Client: How does a binder grip a site where exposed hydrophobic side chains sit among charges and bare loop backbone? My target is a bacterial MaoC family dehydratase.

Target: MATRRLPGVGERARSRRSFTAGDVAAFAEVTGDRNPVHLDEEFAAHSGFGARIVHGMLTASLLSCLLGTELPGEGSIYLNQSLAFRAPIFLDEEVEASVEVTAVDVRRRRVTLATRVTKPDGTVAVSGEALILIE

Starting minibinder: MKYKFVVTIQTEDGIKKYVYEVESDEEPEDLIVRLARESLEKYREELKDEDSMLMANLFDENGKPVAFAYIAMNNPNTVQLVFPKGVRVIR

Predicted structure:
């Protein structure tokens, strides 16, 4: 039986993206999260945020994309994810999702990755850690 | 012109708000940046945690929002000035 290669500590993957009003509307449709702070410009303008913000979980989904398609990639089984939401992300604002392998348990075939989403100026919007099983 | 200026300090433990009346001839975009930086200094003890955020809102005499900015404490040297169609970073 061939087993998949385990990544090494220090391996990284990144992606950049922004979210449009259309993307946020689609997320709201799929999940039911129609909080007006994401969808209603007038409501958001009077909130503490001043403008519509991207759902935190939609932003965090970029981490799932990286983990499942790039590092460790196909065949990865998501076991755990911690998330801290540290700054808002606004519509059409570019962000960078990144993951880095911090530990590998060869016997159990478990990979721990530091995960974050950052703004171009270095502000951390989301931080956390993923635990992945590689069959 | 007269404005209502609201500072919101958001931490892991909760939210505090401070409300001021401000009179200025500065453009609202310039005014909010200056007031946010002054507020960072004024409330520094409450903002010592990297998880903290300072949010600043400016309203005209009719209660209409005219400017918004924030400073995230994990990058406190920048003020993020927010518009309906984007964010501009001020250093």
């Amino acid at each position: 039986m061939a087993t998949r290669r385990l990544p090494g500590v220090g391996e990284r993957a990144r992606s950049r993206r922004s979210f449009t009003a259309g993307d946020v509307a689609a997320f709201a449709e799929v999940t039911g999260d129609r909080n007006p702070v994401h969808l209603d410009e007038e409501f958001a303008a009077h909130s503490g945020f001043g403008a519509r913000i991207v759902h935190g979980m939609l932003t965090a989904s970029l981490l799932s994309c990286l983990l499942g398609t790039e590092l460790p990639g196909e065949g990865s089984i998501y076991l755990n994810q911690s998330l801290a939401f540290r700054a808002p992300i606004f519509l059409d604002e570019e962000v960078e999702a990144s993951v880095e392998v911090t530990a590998v348990d060869v016997r159990r075939r478990r990979v721990t990755l530091a995960t974050r989403v950052t703004k171009p100026d270095g502000t951390v919007a989301v931080s956390g850690e993923a635990l992945i099983l590689i069959e | 012109m007269k404005y209502k200026f609201v500072v919101t300090i958001q931490t892991e433990d909760g939210i505090k708000k401070y409300v001021y009346e401000v009179e200025s001839d500065e453009e609202p975009e310039d005014l909010i940046v200056r007031l946010a930086r002054e507020s960072l200094e004024k409330y520094r003890e409450e903002l010592k945690d990297e998880d903290s955020m300072l949010m600043a809102n400016l309203f005209d005499e009719n209660g209409k929002p005219v400017a918004f900015a924030y400073i995230a404490m994990n990058n406190p040297n920048t003020v993020q000035l927010v518009f309906p169609k984007g964010v501009r970073v001020i250093r």

Consultant: It has to cover the greasy parts while leaving polar groups with partners or water. The structures and binding effects discussed here, however believable, are computed rather than measured.

Client: The first round changes the binder's methionine 53 to lysine and phenylalanine 83 to tyrosine. Met53 rests on target Pro88; Phe83 has no lasting contact.

Consultant: The pair scores below the start and yields no reliable pose. A charge may suit the nonpolar proline poorly.

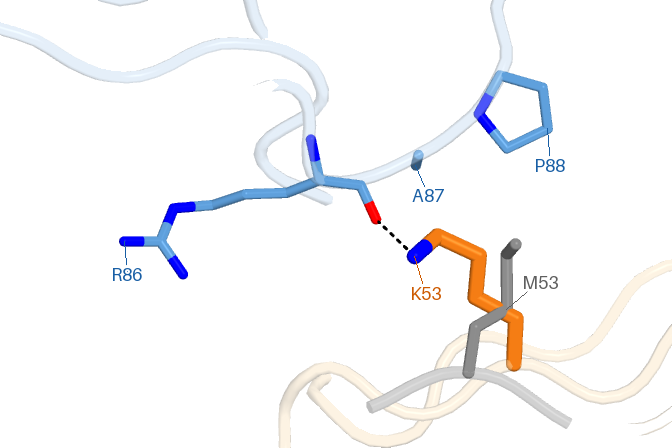
Methionine 53 to lysine near target Pro88, with the old side chain gray, the new orange and target residues blue. Each close-up shows one of several predicted models, with close polar atoms joined by dashes; the text follows the consensus of the predictions, so the two can differ.

Client: What about glutamine 10 to methionine with phenylalanine 68 to alanine? Gln10 has no steady partner, while Phe68 lies against target Gly48, Phe49, Gly50 and Phe90.

Consultant: This scores far above the start and becomes the best design so far. Ala68 grazes target Phe49 and Gly50, Met10 makes no steady contact, and binder Asn57 gains a hydrogen bond to target Gly48's backbone. Removing the ring may let that loop settle closer, though neither replacement is tested alone.

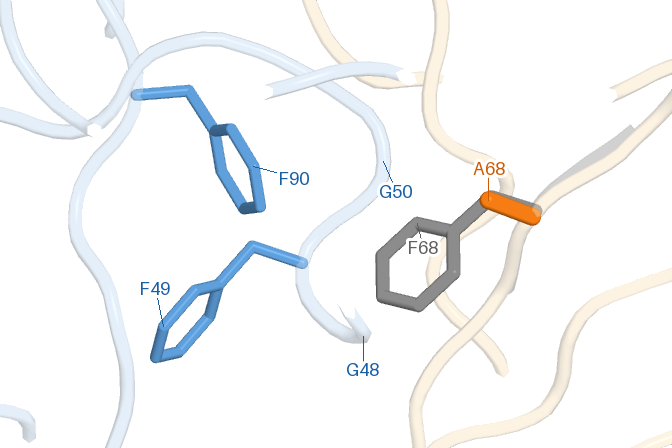
Phenylalanine 68 to alanine beside target Gly48, Phe49, Gly50 and Phe90.

Client: Keeping both, how about methionine 53 to isoleucine and alanine 72 to phenylalanine? Met53 meets target Pro88; Ala72 skims target Ala87 and Thr123.

Consultant: They are predicted to be strongly deleterious. Ile53 only brushes target Arg86. Phe72 reaches target Ala87, Pro88, Lys119 and Thr123, but binder Tyr70 loses its hydrogen bond to that lysine, suggesting crowding.

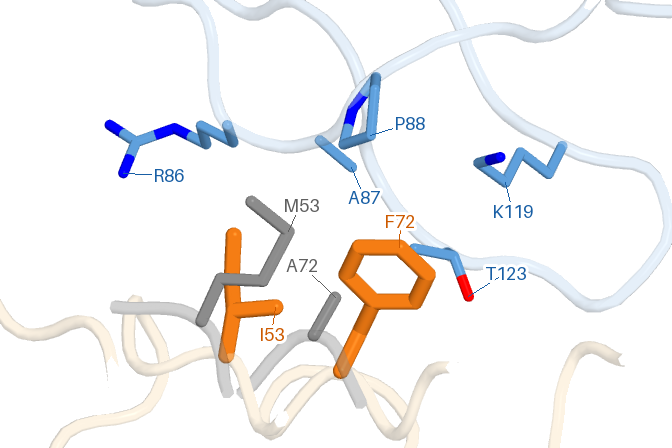
Alanine 72 to phenylalanine and methionine 53 to isoleucine around target Arg86, Pro88 and Lys119.

Client: And methionine 10 to glutamine with asparagine 74 to aspartate? Met10 lacks a partner; Asn74 touches target Val124 and hydrogen-bonds to its backbone.

Consultant: That scores far below the best design so far. Asp74 keeps those contacts and adds a salt bridge to target Arg86, but binder Asn75 loses its bond to target Asp121's backbone. The new charge may unsettle the binder loop.

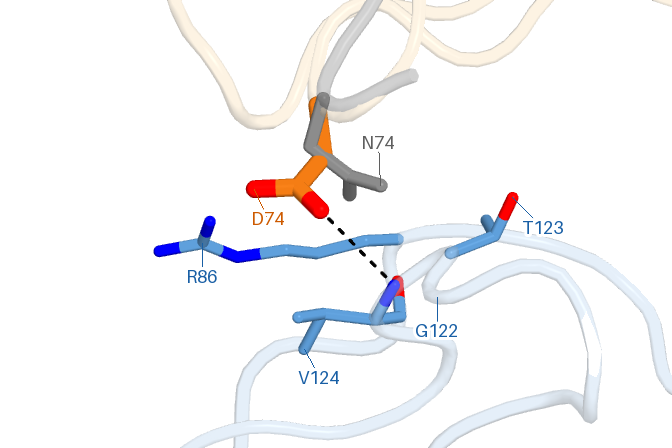
Asparagine 74 to aspartate near target Arg86 and Val124.

Client: Next come aspartate 51 to glutamate and proline 65 to lysine. Asp51 forms a salt bridge with target Arg86; Pro65 sits against the target's helical Ala45 and His46.

Consultant: The prediction is strongly deleterious, with no dependable pose. A longer acid or a looser loop could be responsible.

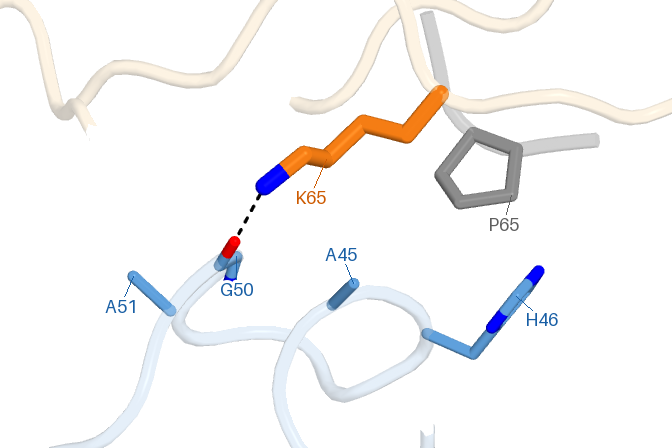
Proline 65 to lysine near target Ala45 and His46.

Client: What of aspartate 51 to arginine with asparagine 74 to aspartate, at the contacts with target Arg86 and Val124 respectively?

Consultant: It scores far below the best design so far. Asp74 still holds the valine, while Arg51 lies against target Arg86, probably trading attraction for repulsion.

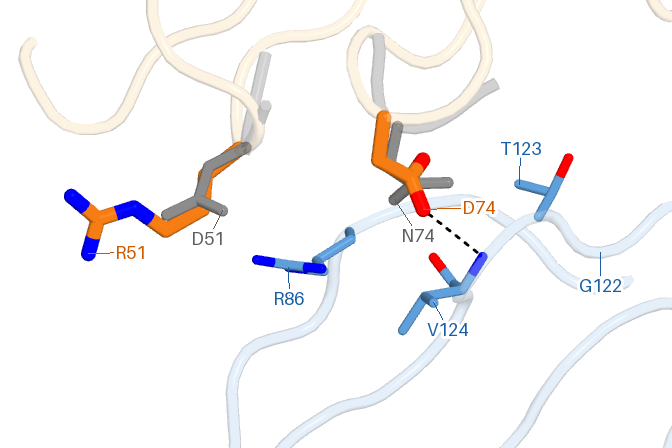
Asparagine 74 to aspartate and aspartate 51 to arginine beside target Val124 and Arg86.

Client: How about tyrosine 70 to aspartate and asparagine 74 to leucine? Tyr70 covers target Pro88 and Phe90 and bonds to Lys119; Asn74 holds target Val124.

Consultant: Together they are predicted to be highly deleterious, and no trustworthy pose emerges. An acid is probably poor cover for those nonpolar rings, and leucine's side chain cannot hydrogen-bond.

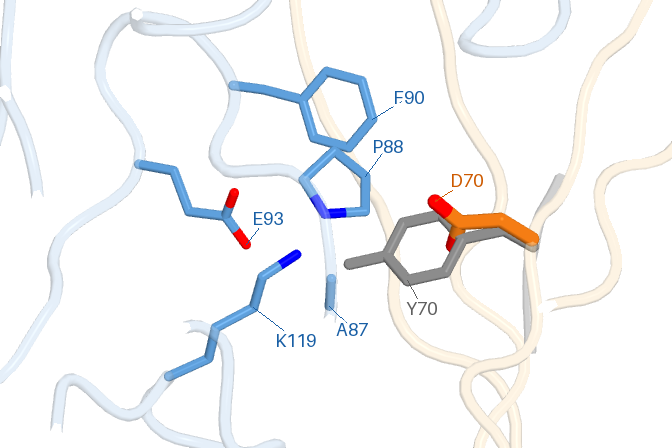
Tyrosine 70 to aspartate near target Pro88, Phe90 and Lys119.

Client: And tyrosine 18 to alanine with asparagine 75 to aspartate? Tyr18 has no steady target contact; Asn75 hydrogen-bonds to target Thr123 and the backbone of Asp121.

Consultant: This round scores far below the best design so far. Asp75 retains target Thr123 but sits near the like charge of Asp121. Repulsion is plausible, though losing Tyr18 could also weaken the fold.

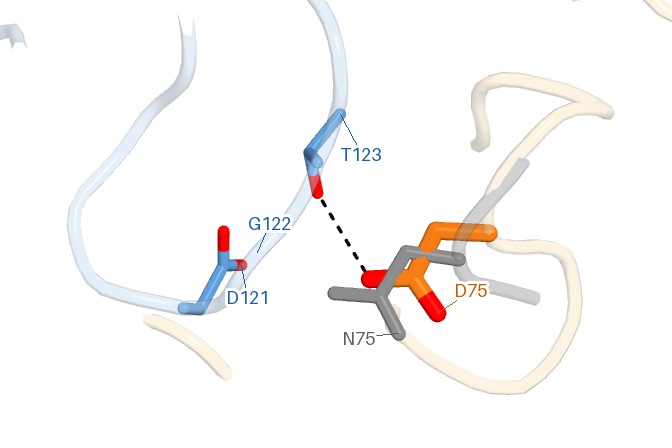
Asparagine 75 to aspartate beside target Asp121 and Thr123.

Client: Take aspartate 51 to asparagine and asparagine 74 to arginine, again the partners of target Arg86 and Val124.

Consultant: A large deleterious effect is predicted. Asn51 hardly reaches target Arg86, and Arg74 touches target Val124 without the backbone bond. Those polar losses may outweigh packing gained elsewhere.

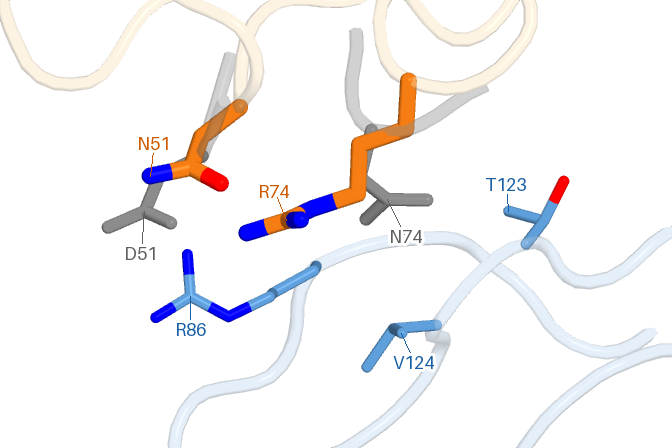
Asparagine 74 to arginine and aspartate 51 to asparagine near target Val124 and Arg86.

Client: What about phenylalanine 59 to leucine and proline 65 to glutamate? Phe59 grazes target His46; Pro65 rests on that histidine and target Ala45.

Consultant: They score far below the best design so far. Leu59 loses contact, and Glu65 merely skims target Ala45 and Gly50, so the fit against the helix probably loosens.

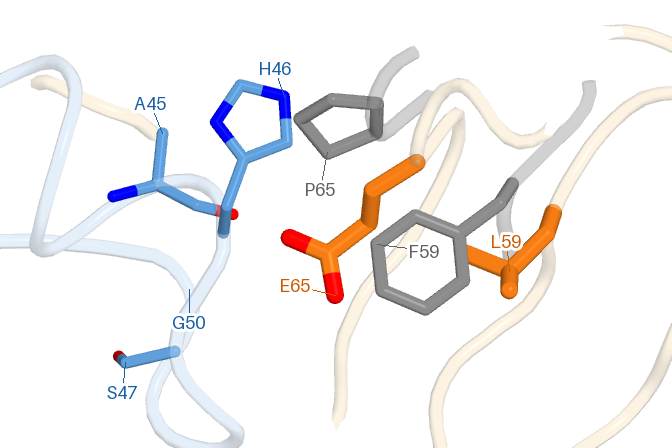
Proline 65 to glutamate and phenylalanine 59 to leucine by target Ala45, His46 and Gly50.

Client: And phenylalanine 59 to threonine with valine 87 to phenylalanine? Phe59 brushes target His46; Val87 contacts target Phe90 and Glu93.

Consultant: That is predicted to be deleterious. Thr59 has no steady partner, and Phe87 keeps only target Glu93. The larger ring may not fit beside target Phe90.

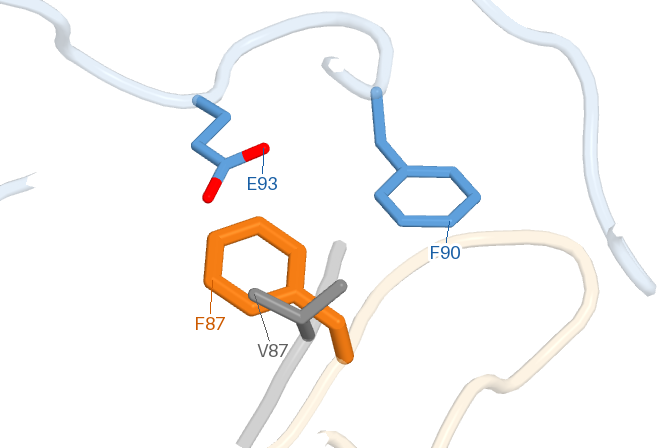
Valine 87 to phenylalanine beside target Phe90 and Glu93.

Client: Next are methionine 55 to glutamine and asparagine 75 to aspartate. Met55 covers target Gly48 and Phe49; Asn75 bonds to target Asp121 and Thr123.

Consultant: The variant scores far below the best design so far and cannot be placed confidently. Glutamine may cover the aromatic ring poorly, and the two aspartates may repel.

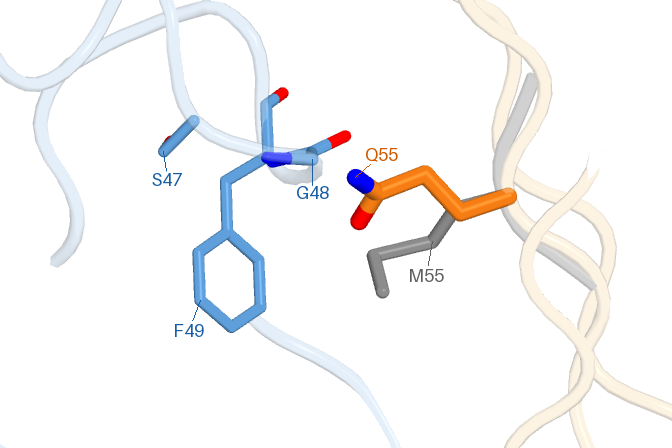
Methionine 55 to glutamine, overlaid on the earlier design's pose, near target Gly48 and Phe49.

Client: How about proline 65 to threonine and arginine 91 to tyrosine? Pro65 meets target Ala45 and His46; Arg91 just reaches target Asp121.

Consultant: The predicted effect is deleterious. Yet Thr65 hydrogen-bonds to target Ala45's backbone, binder Lys64 gains a salt bridge to target Glu42, and Tyr91 still grazes the aspartate. These contacts don't explain the result; proline's rigidity may matter.

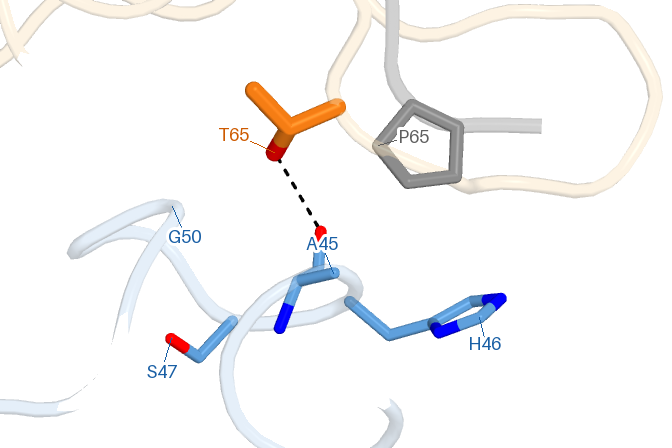
Proline 65 to threonine near target Ala45, His46 and Gly50.

Client: And aspartate 30 to glutamate with tyrosine 70 to methionine? Asp30, in the binder's helix, has no target partner; Tyr70 engages target Pro88, Phe90 and Lys119.

Consultant: This scores above the best design so far, and both carry forward. Glu30 makes no steady contact, while Met70 still covers both rings. Binder Gln80 takes over hydrogen bonding to target Lys119, and binder Gly86 pairs backbones with target Leu91. A flexible nonpolar chain may let its neighbours settle.

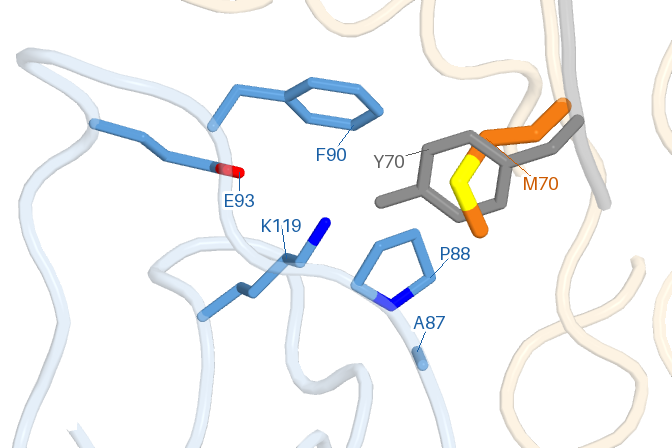
Tyrosine 70 to methionine by target Pro88, Phe90 and Lys119.

Client: What of phenylalanine 59 to tyrosine and phenylalanine 83 to tryptophan? Phe59 now leans on target His46; Phe83 skims target Ala51.

Consultant: The pair scores below the best design so far. Tyr59 only brushes the histidine, Trp83 meets target Gly50, and the backbone bond to target Leu91 disappears. Added bulk may shift the binder's loop.

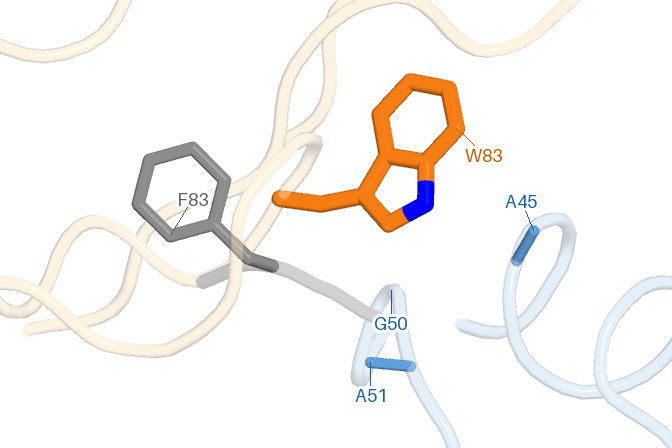
Phenylalanine 83 to tryptophan near target Gly50 and Ala51.

Client: And phenylalanine 59 to isoleucine with proline 65 to isoleucine? Both originals contact target His46, and Pro65 also meets target Ala45.

Consultant: They are predicted to be strongly deleterious. Ile65 keeps both contacts, but Ile59 leaves the histidine. Lost aromatic reach or loop stiffness could explain it.

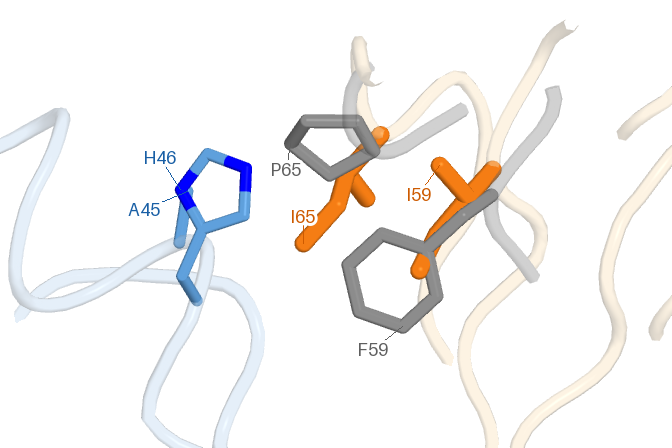
Proline 65 to isoleucine and phenylalanine 59 to isoleucine beside target Ala45 and His46.

Client: How about asparagine 74 to glutamine and valine 89 to isoleucine? Asn74 holds target Val124; Val89 touches target Asp121.

Consultant: This round is predicted to be beneficial, and both replacements stay. Gln74 keeps the backbone bond and adds packing against target Thr123, Ile89 retains the aspartate, and binder Glu50 gains a salt bridge to target Arg86. The longer amide may fit better, though isoleucine could contribute.

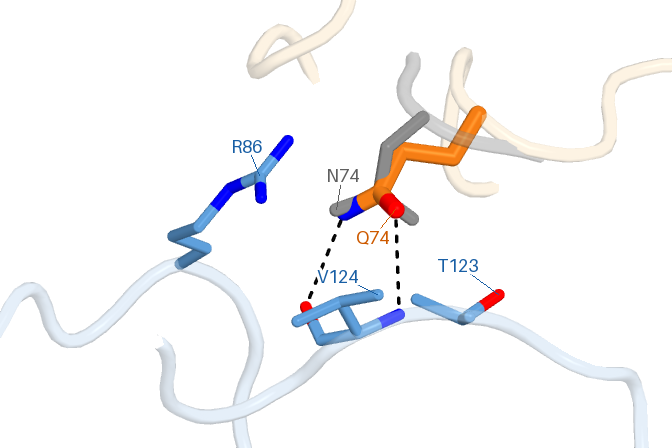
Asparagine 74 to glutamine near target Arg86, Thr123 and Val124.

Client: Which design is best overall?

Consultant: That one, which scores far above the start with a confidently predicted interface. It carries Met10, Glu30, Ala68, Met70, Gln74 and Ile89.

Final design: MKYKFVVTIMTEDGIKKYVYEVESDEEPEELIVRLARESLEKYREELKDEDSMLMANLFDENGKPVAAAMIAMQNPNTVQLVFPKGVRIIR

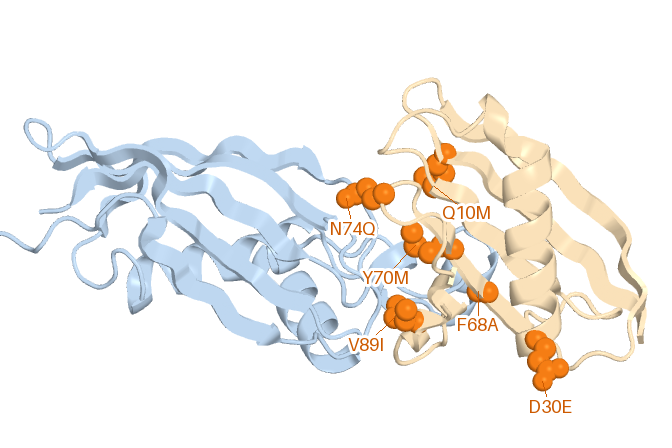
The final complex, with the target pale blue, the binder pale orange and side chains changed from the start as orange spheres.

Client: So what does this target want from a binder?

Consultant: The predictions favor a flexible nonpolar centre: binder methionines 10, 53, 55 and 70 and valines 82 and 87 across target Phe49, Pro88 and Phe90, with small Ala68 beside target Gly50. Against the target's helix, they favor aromatic Phe59 and rigid Pro65.

At the rim, they favor binder Asp51 facing target Arg86, and neutral amides at 57, 74, 75 and 80 for hydrogen bonds to target Gly48 and the loop from Lys119 to Val124. They disfavor charges at binder positions 53, 70, 74 and 75, and larger rings at 72, 83 and 87. Because the replacements come in pairs, each single-position preference remains an inference.